# Substitutions in a minibinder against a thioesterase domain-containing protein

The target is a thioesterase domain-containing protein from leotiomyceta.

Target sequence: MSSSSTTATKTPLESVQACWARVSQNSPIYNFLLSDVVLTSATNGSMVATLPVSPDHLNSKGVLHGSVSATIVDWAGGMAIASTGLEKTGVSTDIHISYVSSAKLGDRLVIEANVTKVGRNMGFTTVTIYKAAAEGGDENKTVVAHGTHTKYILRDQQK

Starting binder sequence: GAEDTMNQFRLLHRVFVANGQDMDEFFRFFRRVFRRMYEKGLVTKRELDQLLRALDQLFRDHNS

Predicted complex (target, then binder):
């Protein structure tokens, strides 16, 4: 008689960590721009991460390039979906981003991503990027960008 | 591979076009990123050349 014991279910943070490890191996853009990301916390449908602004993130005027913000919204929408336990987070169908304020070299970006809804074949997420001082807490953070990210979920590819 | 990287780049380009951002700055930034990716060993020389050619094609198509 075989044991009925199963492996422990991953926490939301463990699910995000596993997803990030996998997708970073397959995306040179993520690997190059986001390798310094620190995953801070996750709950079911929510993820928080930080990223220090480095020289490789800057535009010609010396501030955070909007493409880095767009890359973060693309990435973090998937991480929010991963926090719900899905191994494959789907294919992006729509991304919208509003660029609210600039960030500079040395700023610490705080990335908050949330699932609005995960239905059978669609995931709807929001992402807000803040800047905070490199030292200290997040109490005085300022919005850098806000976005929405919709994904089509391929259910036949889930485990 | 270079194909998957270009698909991700095309997504980011589409987002940038929709927001009316400075497209010369966008292409300059990603030319630098692709070269830096090669310097860090994230893509091969052949992949870099493919990425740069595709980026230049997209820039020409954008300005036509």

All structures and binding effects described here are computed predictions, and none has been measured.

## 1. Val33→Phe

Is Val33→Phe predicted to reduce the binder's affinity for the target?

Prediction: Yes, sharply. In the binder's second helix, Val33 rests against target Phe32. Phenylalanine also reaches target Ile29 and Leu33, but binder Phe29 loses its contact with target Val68. The larger ring may crowd a neighbour that is already well seated. The parent sequence, meaning the best design so far, remains the starting binder.

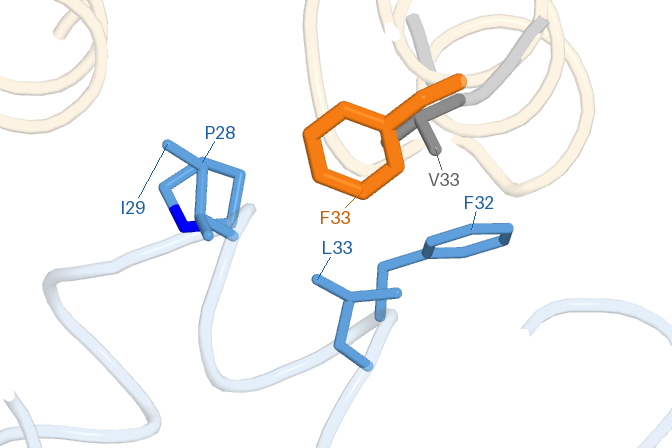
Binder Val33→Phe, with the old side chain in gray, the new one in orange, and target Pro28, Ile29, Phe32 and Leu33 in blue. These views use one predicted model apiece and draw its polar contacts as dashes; the text goes by what most predictions agree on, which may be fewer bonds.

## 2. Phe29→His

Is modelled complex formation favoured or disfavoured by Phe29→His?

Prediction: Strongly disfavoured. Binder Phe29, in the second helix, lies against target His65, Ser67 and Val68. Histidine retains only His65. Its ring is smaller and more polar, and probably fills this partly nonpolar site poorly. The parent sequence keeps Phe29.

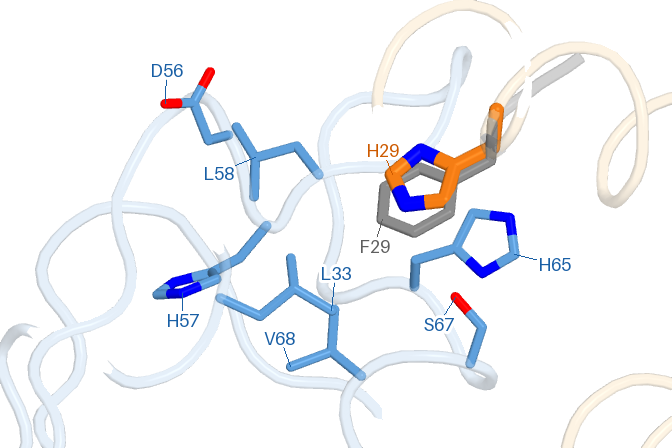
Binder Phe29→His, with nearby target residues including His65, Ser67 and Val68.

## 3. Asn19→Tyr

Is Asn19→Tyr expected to make this a better binder?

Prediction: No, it is about the same. Asn19, in the binder's first helix, touches target Tyr99. Tyrosine keeps that contact, extends to target His96 and Ile97, and hydrogen-bonds to His96. The added contacts bring no clear predicted benefit, and the substitution is not carried forward.

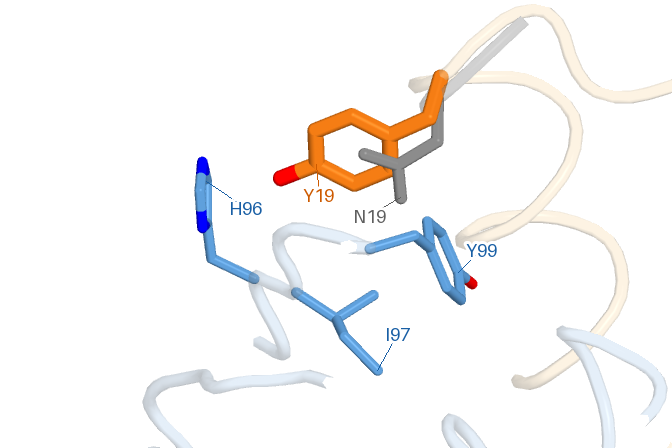
Binder Asn19→Tyr beside target His96, Ile97 and Tyr99.

## 4. Met37→Phe

A colleague expects the Met37→Phe mutant to bind more poorly than the parent sequence. Is that so?

Prediction: Yes, it binds more weakly. Met37, in the binder's second helix, meets a nonpolar patch formed by target Pro28, Ile29 and Phe32. Phenylalanine touches the same residues, so the contacts alone do not explain the loss. A flexible chain may follow this surface better than a rigid ring. Met37 stays.

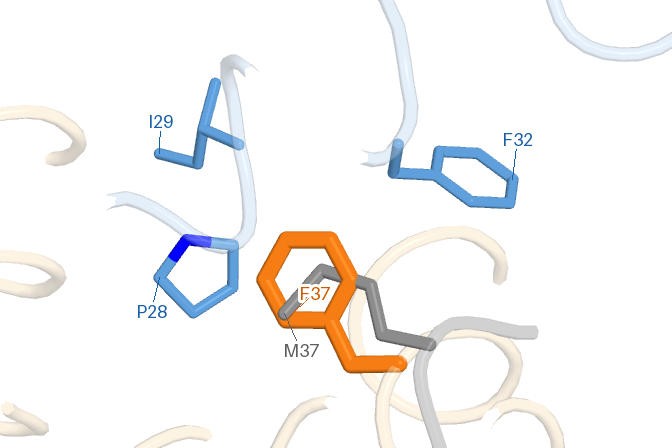
Binder Met37→Phe beside target Pro28, Ile29 and Phe32.

## 5. Phe30→Leu

Which is computed to bind more tightly, the Phe30→Leu mutant or the parent sequence?

Prediction: The parent sequence. From the binder's second helix, Phe30 reaches target Ser67, whereas leucine makes no lasting contact. In the first helix, binder Thr5 and Gln8 stop packing against target Ile29, Gln8 also loses target Tyr30, and binder Phe9 picks up Ile29. The ring at position 30 may therefore help set how both helices sit. It is retained.

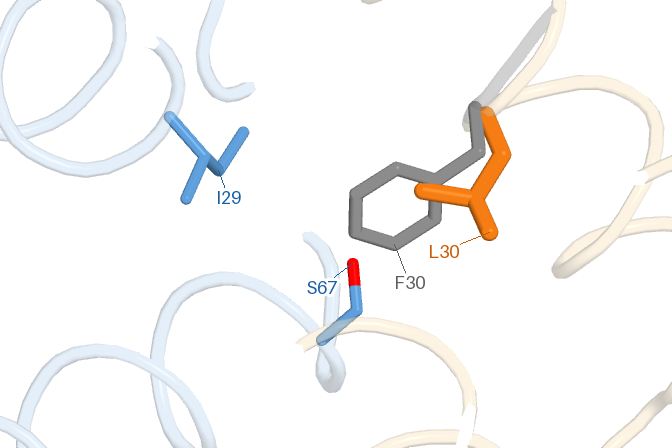
Binder Phe30→Leu near target Ile29 and Ser67.

## 6. Asn19→Gly

Does Asn19→Gly reduce the binder's predicted affinity?

Prediction: No, it raises it. Binder Asn19 leans on target Tyr99, which glycine only grazes. Removing the side chain might ease crowding or let the end of the first helix adjust, but bulky tyrosine is tolerated here, so the reason is uncertain. This mutant becomes the parent sequence.

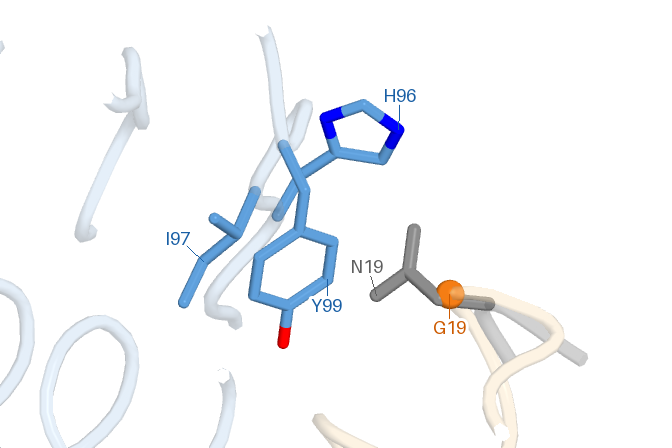
Binder Asn19→Gly beside target His96, Ile97 and Tyr99.

## 7. Glu25→Asp

Is complex formation predicted to be favoured or disfavoured by Glu25→Asp?

Prediction: Neither; it is essentially unaffected. Glu25, in the binder's second helix, touches target Ser60 and hydrogen-bonds to its side chain and backbone, while its own backbone bonds to target His65. The shorter aspartate carries the same charge and hydrogen-bonds only to His65, suggesting that the Ser60 bonds are dispensable. Glu25 stays.

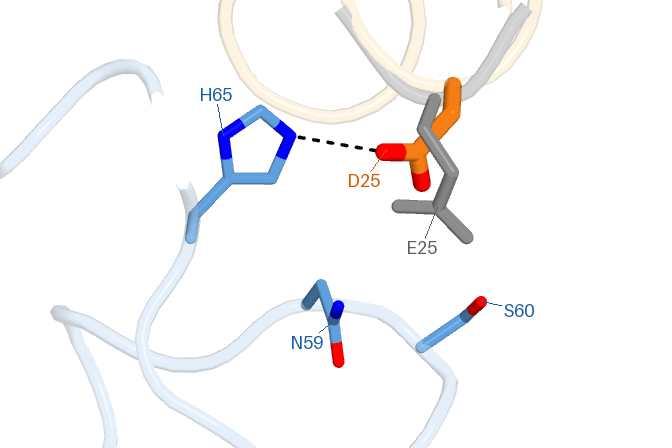
Binder Glu25→Asp with target Asn59, Ser60 and His65.

## 8. Arg32→Lys

Does Arg32→Lys make for a better predicted binder?

Prediction: No, it makes little difference. Arg32, in the binder's second helix, donates a hydrogen bond to the backbone of target Leu58. Lysine keeps the positive charge but only brushes Leu58, so that bond seems to contribute little overall. The parent sequence is unchanged.

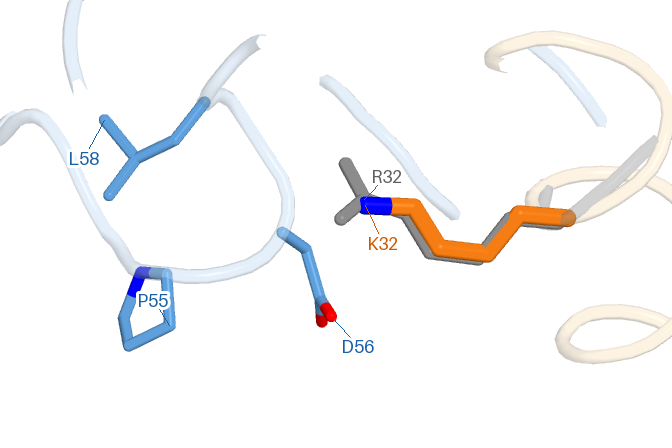
Binder Arg32→Lys near target Pro55, Asp56 and Leu58.

## 9. Phe29→Leu

Is the Phe29→Leu mutant a poorer binder than the parent sequence, as a colleague predicts?

Prediction: Yes, by a wide margin. Leucine keeps target His65 but gives up Ser67 and Val68. Nearby, binder Phe30 trades target Ser67 for Ile29, binder Met37 loses target Ile29, and binder Arg32 gains a hydrogen bond to the backbone of target Asp56. Since polar histidine and nonpolar leucine lose the same contacts at position 29, the site probably needs phenylalanine's size and shape. Phe29 stays.

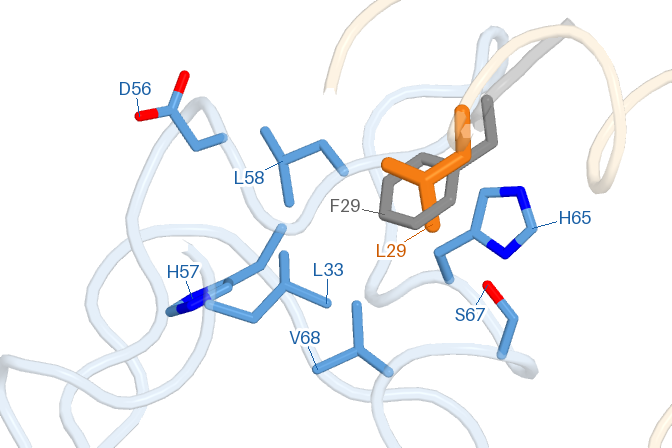
Binder Phe29→Leu, with surrounding target residues including His65, Ser67 and Val68.

## 10. Arg32→Leu

Compare the Arg32→Leu mutant with the parent sequence: which has the tighter modelled binding?

Prediction: The mutant. Leucine gives up arginine's hydrogen bond to the backbone of target Leu58 and finds no stable contact of its own. Elsewhere, binder Thr5 gains a contact with target Pro28. These changes do not clearly explain the improvement. Leu32 joins Gly19 in the parent sequence.

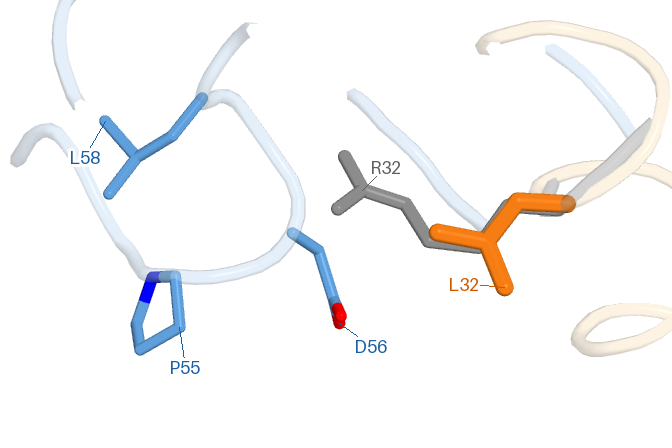
Binder Arg32→Leu near target Pro55, Asp56 and Leu58.

## 11. Arg36→Trp

Does Arg36→Trp lower the computed affinity for the target?

Prediction: Yes, greatly. Arg36, in the binder's second helix, lies against target Phe32 and forms a salt bridge with target Asp56. Tryptophan preserves the Phe32 contact but has no charge to pair with the aspartate. The lost salt bridge is the likely cause, and Arg36 is kept.

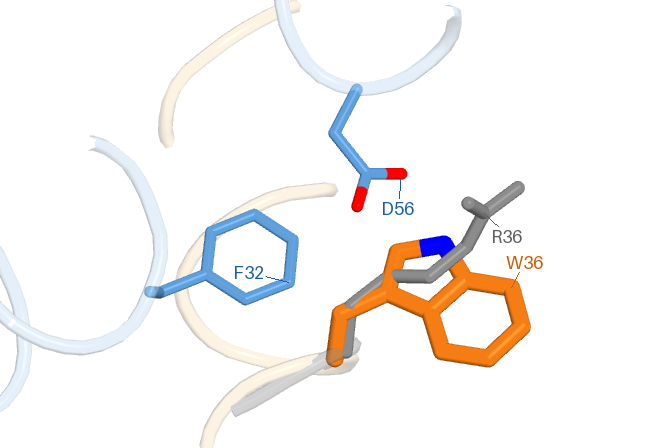
Binder Arg36→Trp with target Phe32 and Asp56.

## 12. Met37→His

Is Met37→His expected to favour or disfavour complex formation?

Prediction: It strongly disfavours it. Binder Met37 covers target Pro28, Ile29 and Phe32. The mutant cannot be placed reliably on the target, so its contacts are unknown. Histidine may combine the awkward ring shape suggested by phenylalanine with polarity that suits this nonpolar patch poorly. Met37 stays.

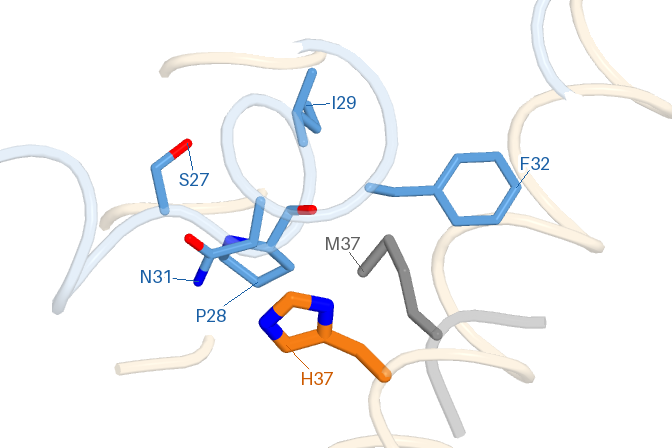
Binder Met37→His with target Ser27, Pro28, Ile29, Asn31 and Phe32.

## 13. Phe16→Tyr

Is Phe16→Tyr predicted to improve this binder?

Prediction: No, it fares about the same. Phe16, in the binder's first helix, contacts target His65, Gly66, Ser67 and Tyr99. Tyrosine keeps all but Tyr99, and its added hydroxyl makes no hydrogen bond to the target. The substitution is not adopted.

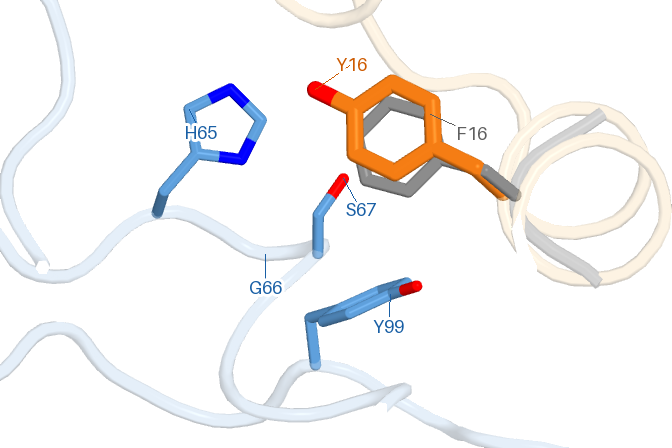
Binder Phe16→Tyr beside target His65, Gly66, Ser67 and Tyr99.

## 14. Phe16→Ala

A colleague expects weaker binding from the Phe16→Ala mutant than from the parent sequence. Does the computation agree?

Prediction: No, the mutant binds more strongly. Alanine loses the ring's contacts with target His65, Gly66, Ser67 and Tyr99. However, Gln21, in the loop after the binder's first helix, gains hydrogen bonds to target Ser67 and Tyr99. An aromatic ring at position 16, whether phenylalanine or tyrosine, may keep the glutamine from these hydroxyl-bearing residues. Ala16 enters the parent sequence.

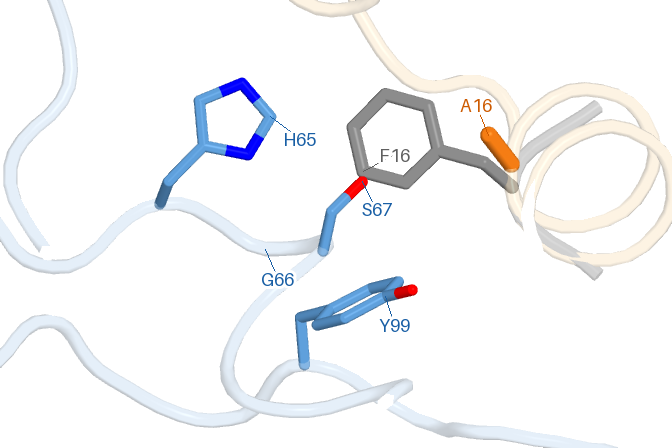
Binder Phe16→Ala beside target His65, Gly66, Ser67 and Tyr99.

## 15. Leu12→Tyr

Which is expected to hold the target more tightly, the Leu12→Tyr mutant or the parent sequence?

Prediction: Neither; they look equivalent. Leu12, in the binder's first helix, touches target Ala70. Tyrosine instead reaches target Ile29, Thr71 and Asp74, hydrogen-bonding to the aspartate. Meanwhile, binder Gln21 loses its bonds to target Ser67 and Tyr99, and binder Thr5 leaves target Pro28. The gains and losses may cancel. Leu12 stays.

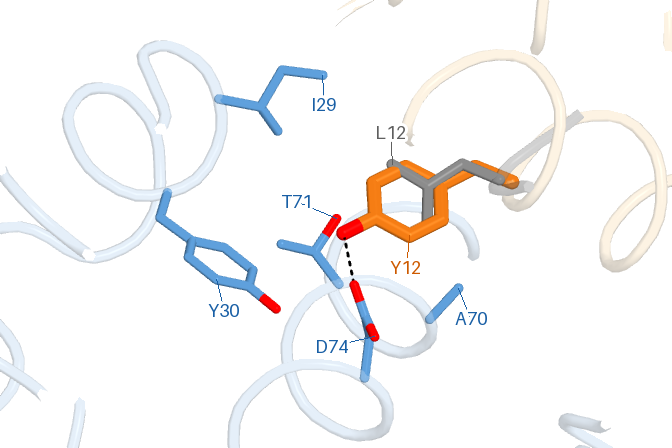
Binder Leu12→Tyr with target Ile29, Tyr30, Ala70, Thr71 and Asp74.

## 16. Leu32→Arg

Does Leu32→Arg reduce the binder's modelled affinity?

Prediction: No, it leaves it much as it is. Binder Leu32 has no persistent target contact, and arginine restores the hydrogen bond to the backbone of target Leu58. Leucine's earlier advantage is not evident now that the binder carries Ala16, so it may depend on the surrounding sequence. The parent sequence keeps Leu32.

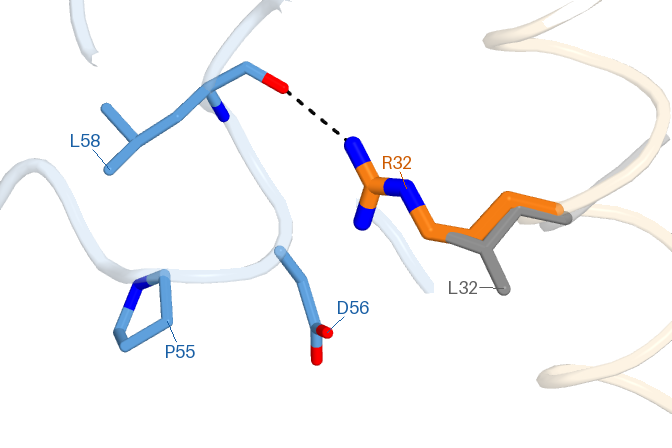
Binder Leu32→Arg near target Pro55, Asp56 and Leu58.

## 17. Gln21→Glu

Is computed complex formation favoured or disfavoured by Gln21→Glu?

Prediction: Neither; it is largely unchanged. Binder Gln21 sits against target Gly66 and hydrogen-bonds to target Ser67 and Tyr99. Glutamate, similar in shape but negatively charged, keeps the Gly66 contact and the Ser67 bond. The Tyr99 bond disappears, as does the contact of binder Val15 with target Ile97, at no apparent cost. Gln21 is retained.

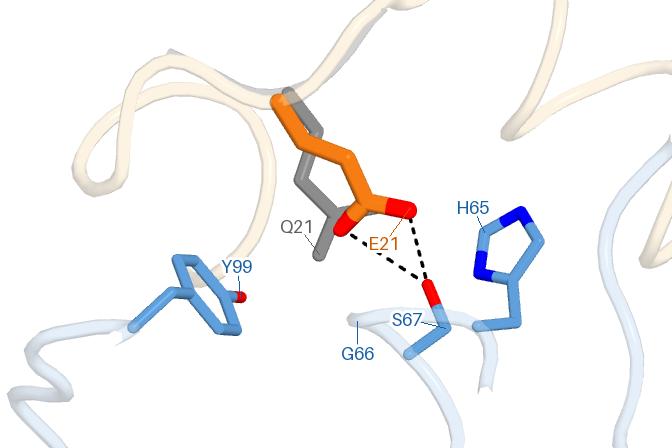
Binder Gln21→Glu with target His65, Gly66, Ser67 and Tyr99.

## The final design

The best design overall is the parent sequence established by mutant 14, carrying Phe16→Ala, Asn19→Gly and Arg32→Leu. It is predicted to bind far better than the starting binder, and its interface is modelled with confidence.

Final binder sequence: GAEDTMNQFRLLHRVAVAGGQDMDEFFRFFRLVFRRMYEKGLVTKRELDQLLRALDQLFRDHNS

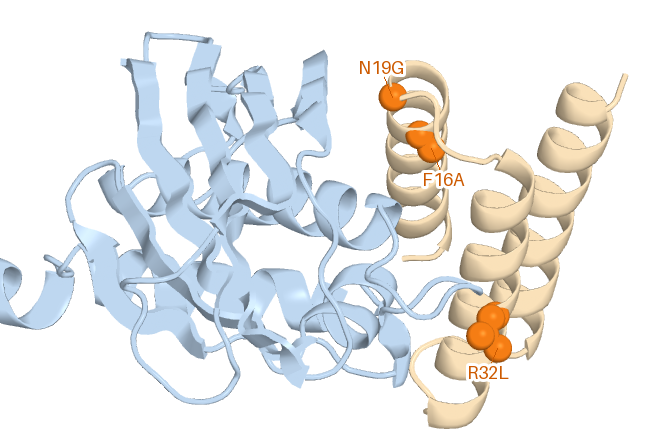
The whole final complex, with the target in pale blue, the binder in pale orange, and the side chains that differ from the start as orange spheres.

## What this target wants from a binder

The predictions favour an interface anchored by the binder's second helix. They prefer phenylalanine at position 29 against target His65, Ser67 and Val68, and another at 30 beside Ser67. They also favour compact valine at 33 against target Phe32, positively charged arginine at 36 opposite target Asp56, and flexible, nonpolar methionine at 37 over target Pro28, Ile29 and Phe32.

In the first helix, the predictions favour small residues: glycine at 19 and alanine at 16, the latter apparently letting binder Gln21 hydrogen-bond to the target. Binder Leu11 and Val15 cover target Ile95, and binder Gln8 bonds to target Ser27, but no mutant tests their importance. Binder positions 12, 21, 25 and 32 tolerate the alternatives tried.

The substitutions to avoid, according to the predictions, are smaller side chains at binder positions 29 and 30, rings at 33 and 37, and an uncharged aromatic at 36. Extra contacts alone are a poor guide here, since every adopted substitution reduces that residue's own contact with the target.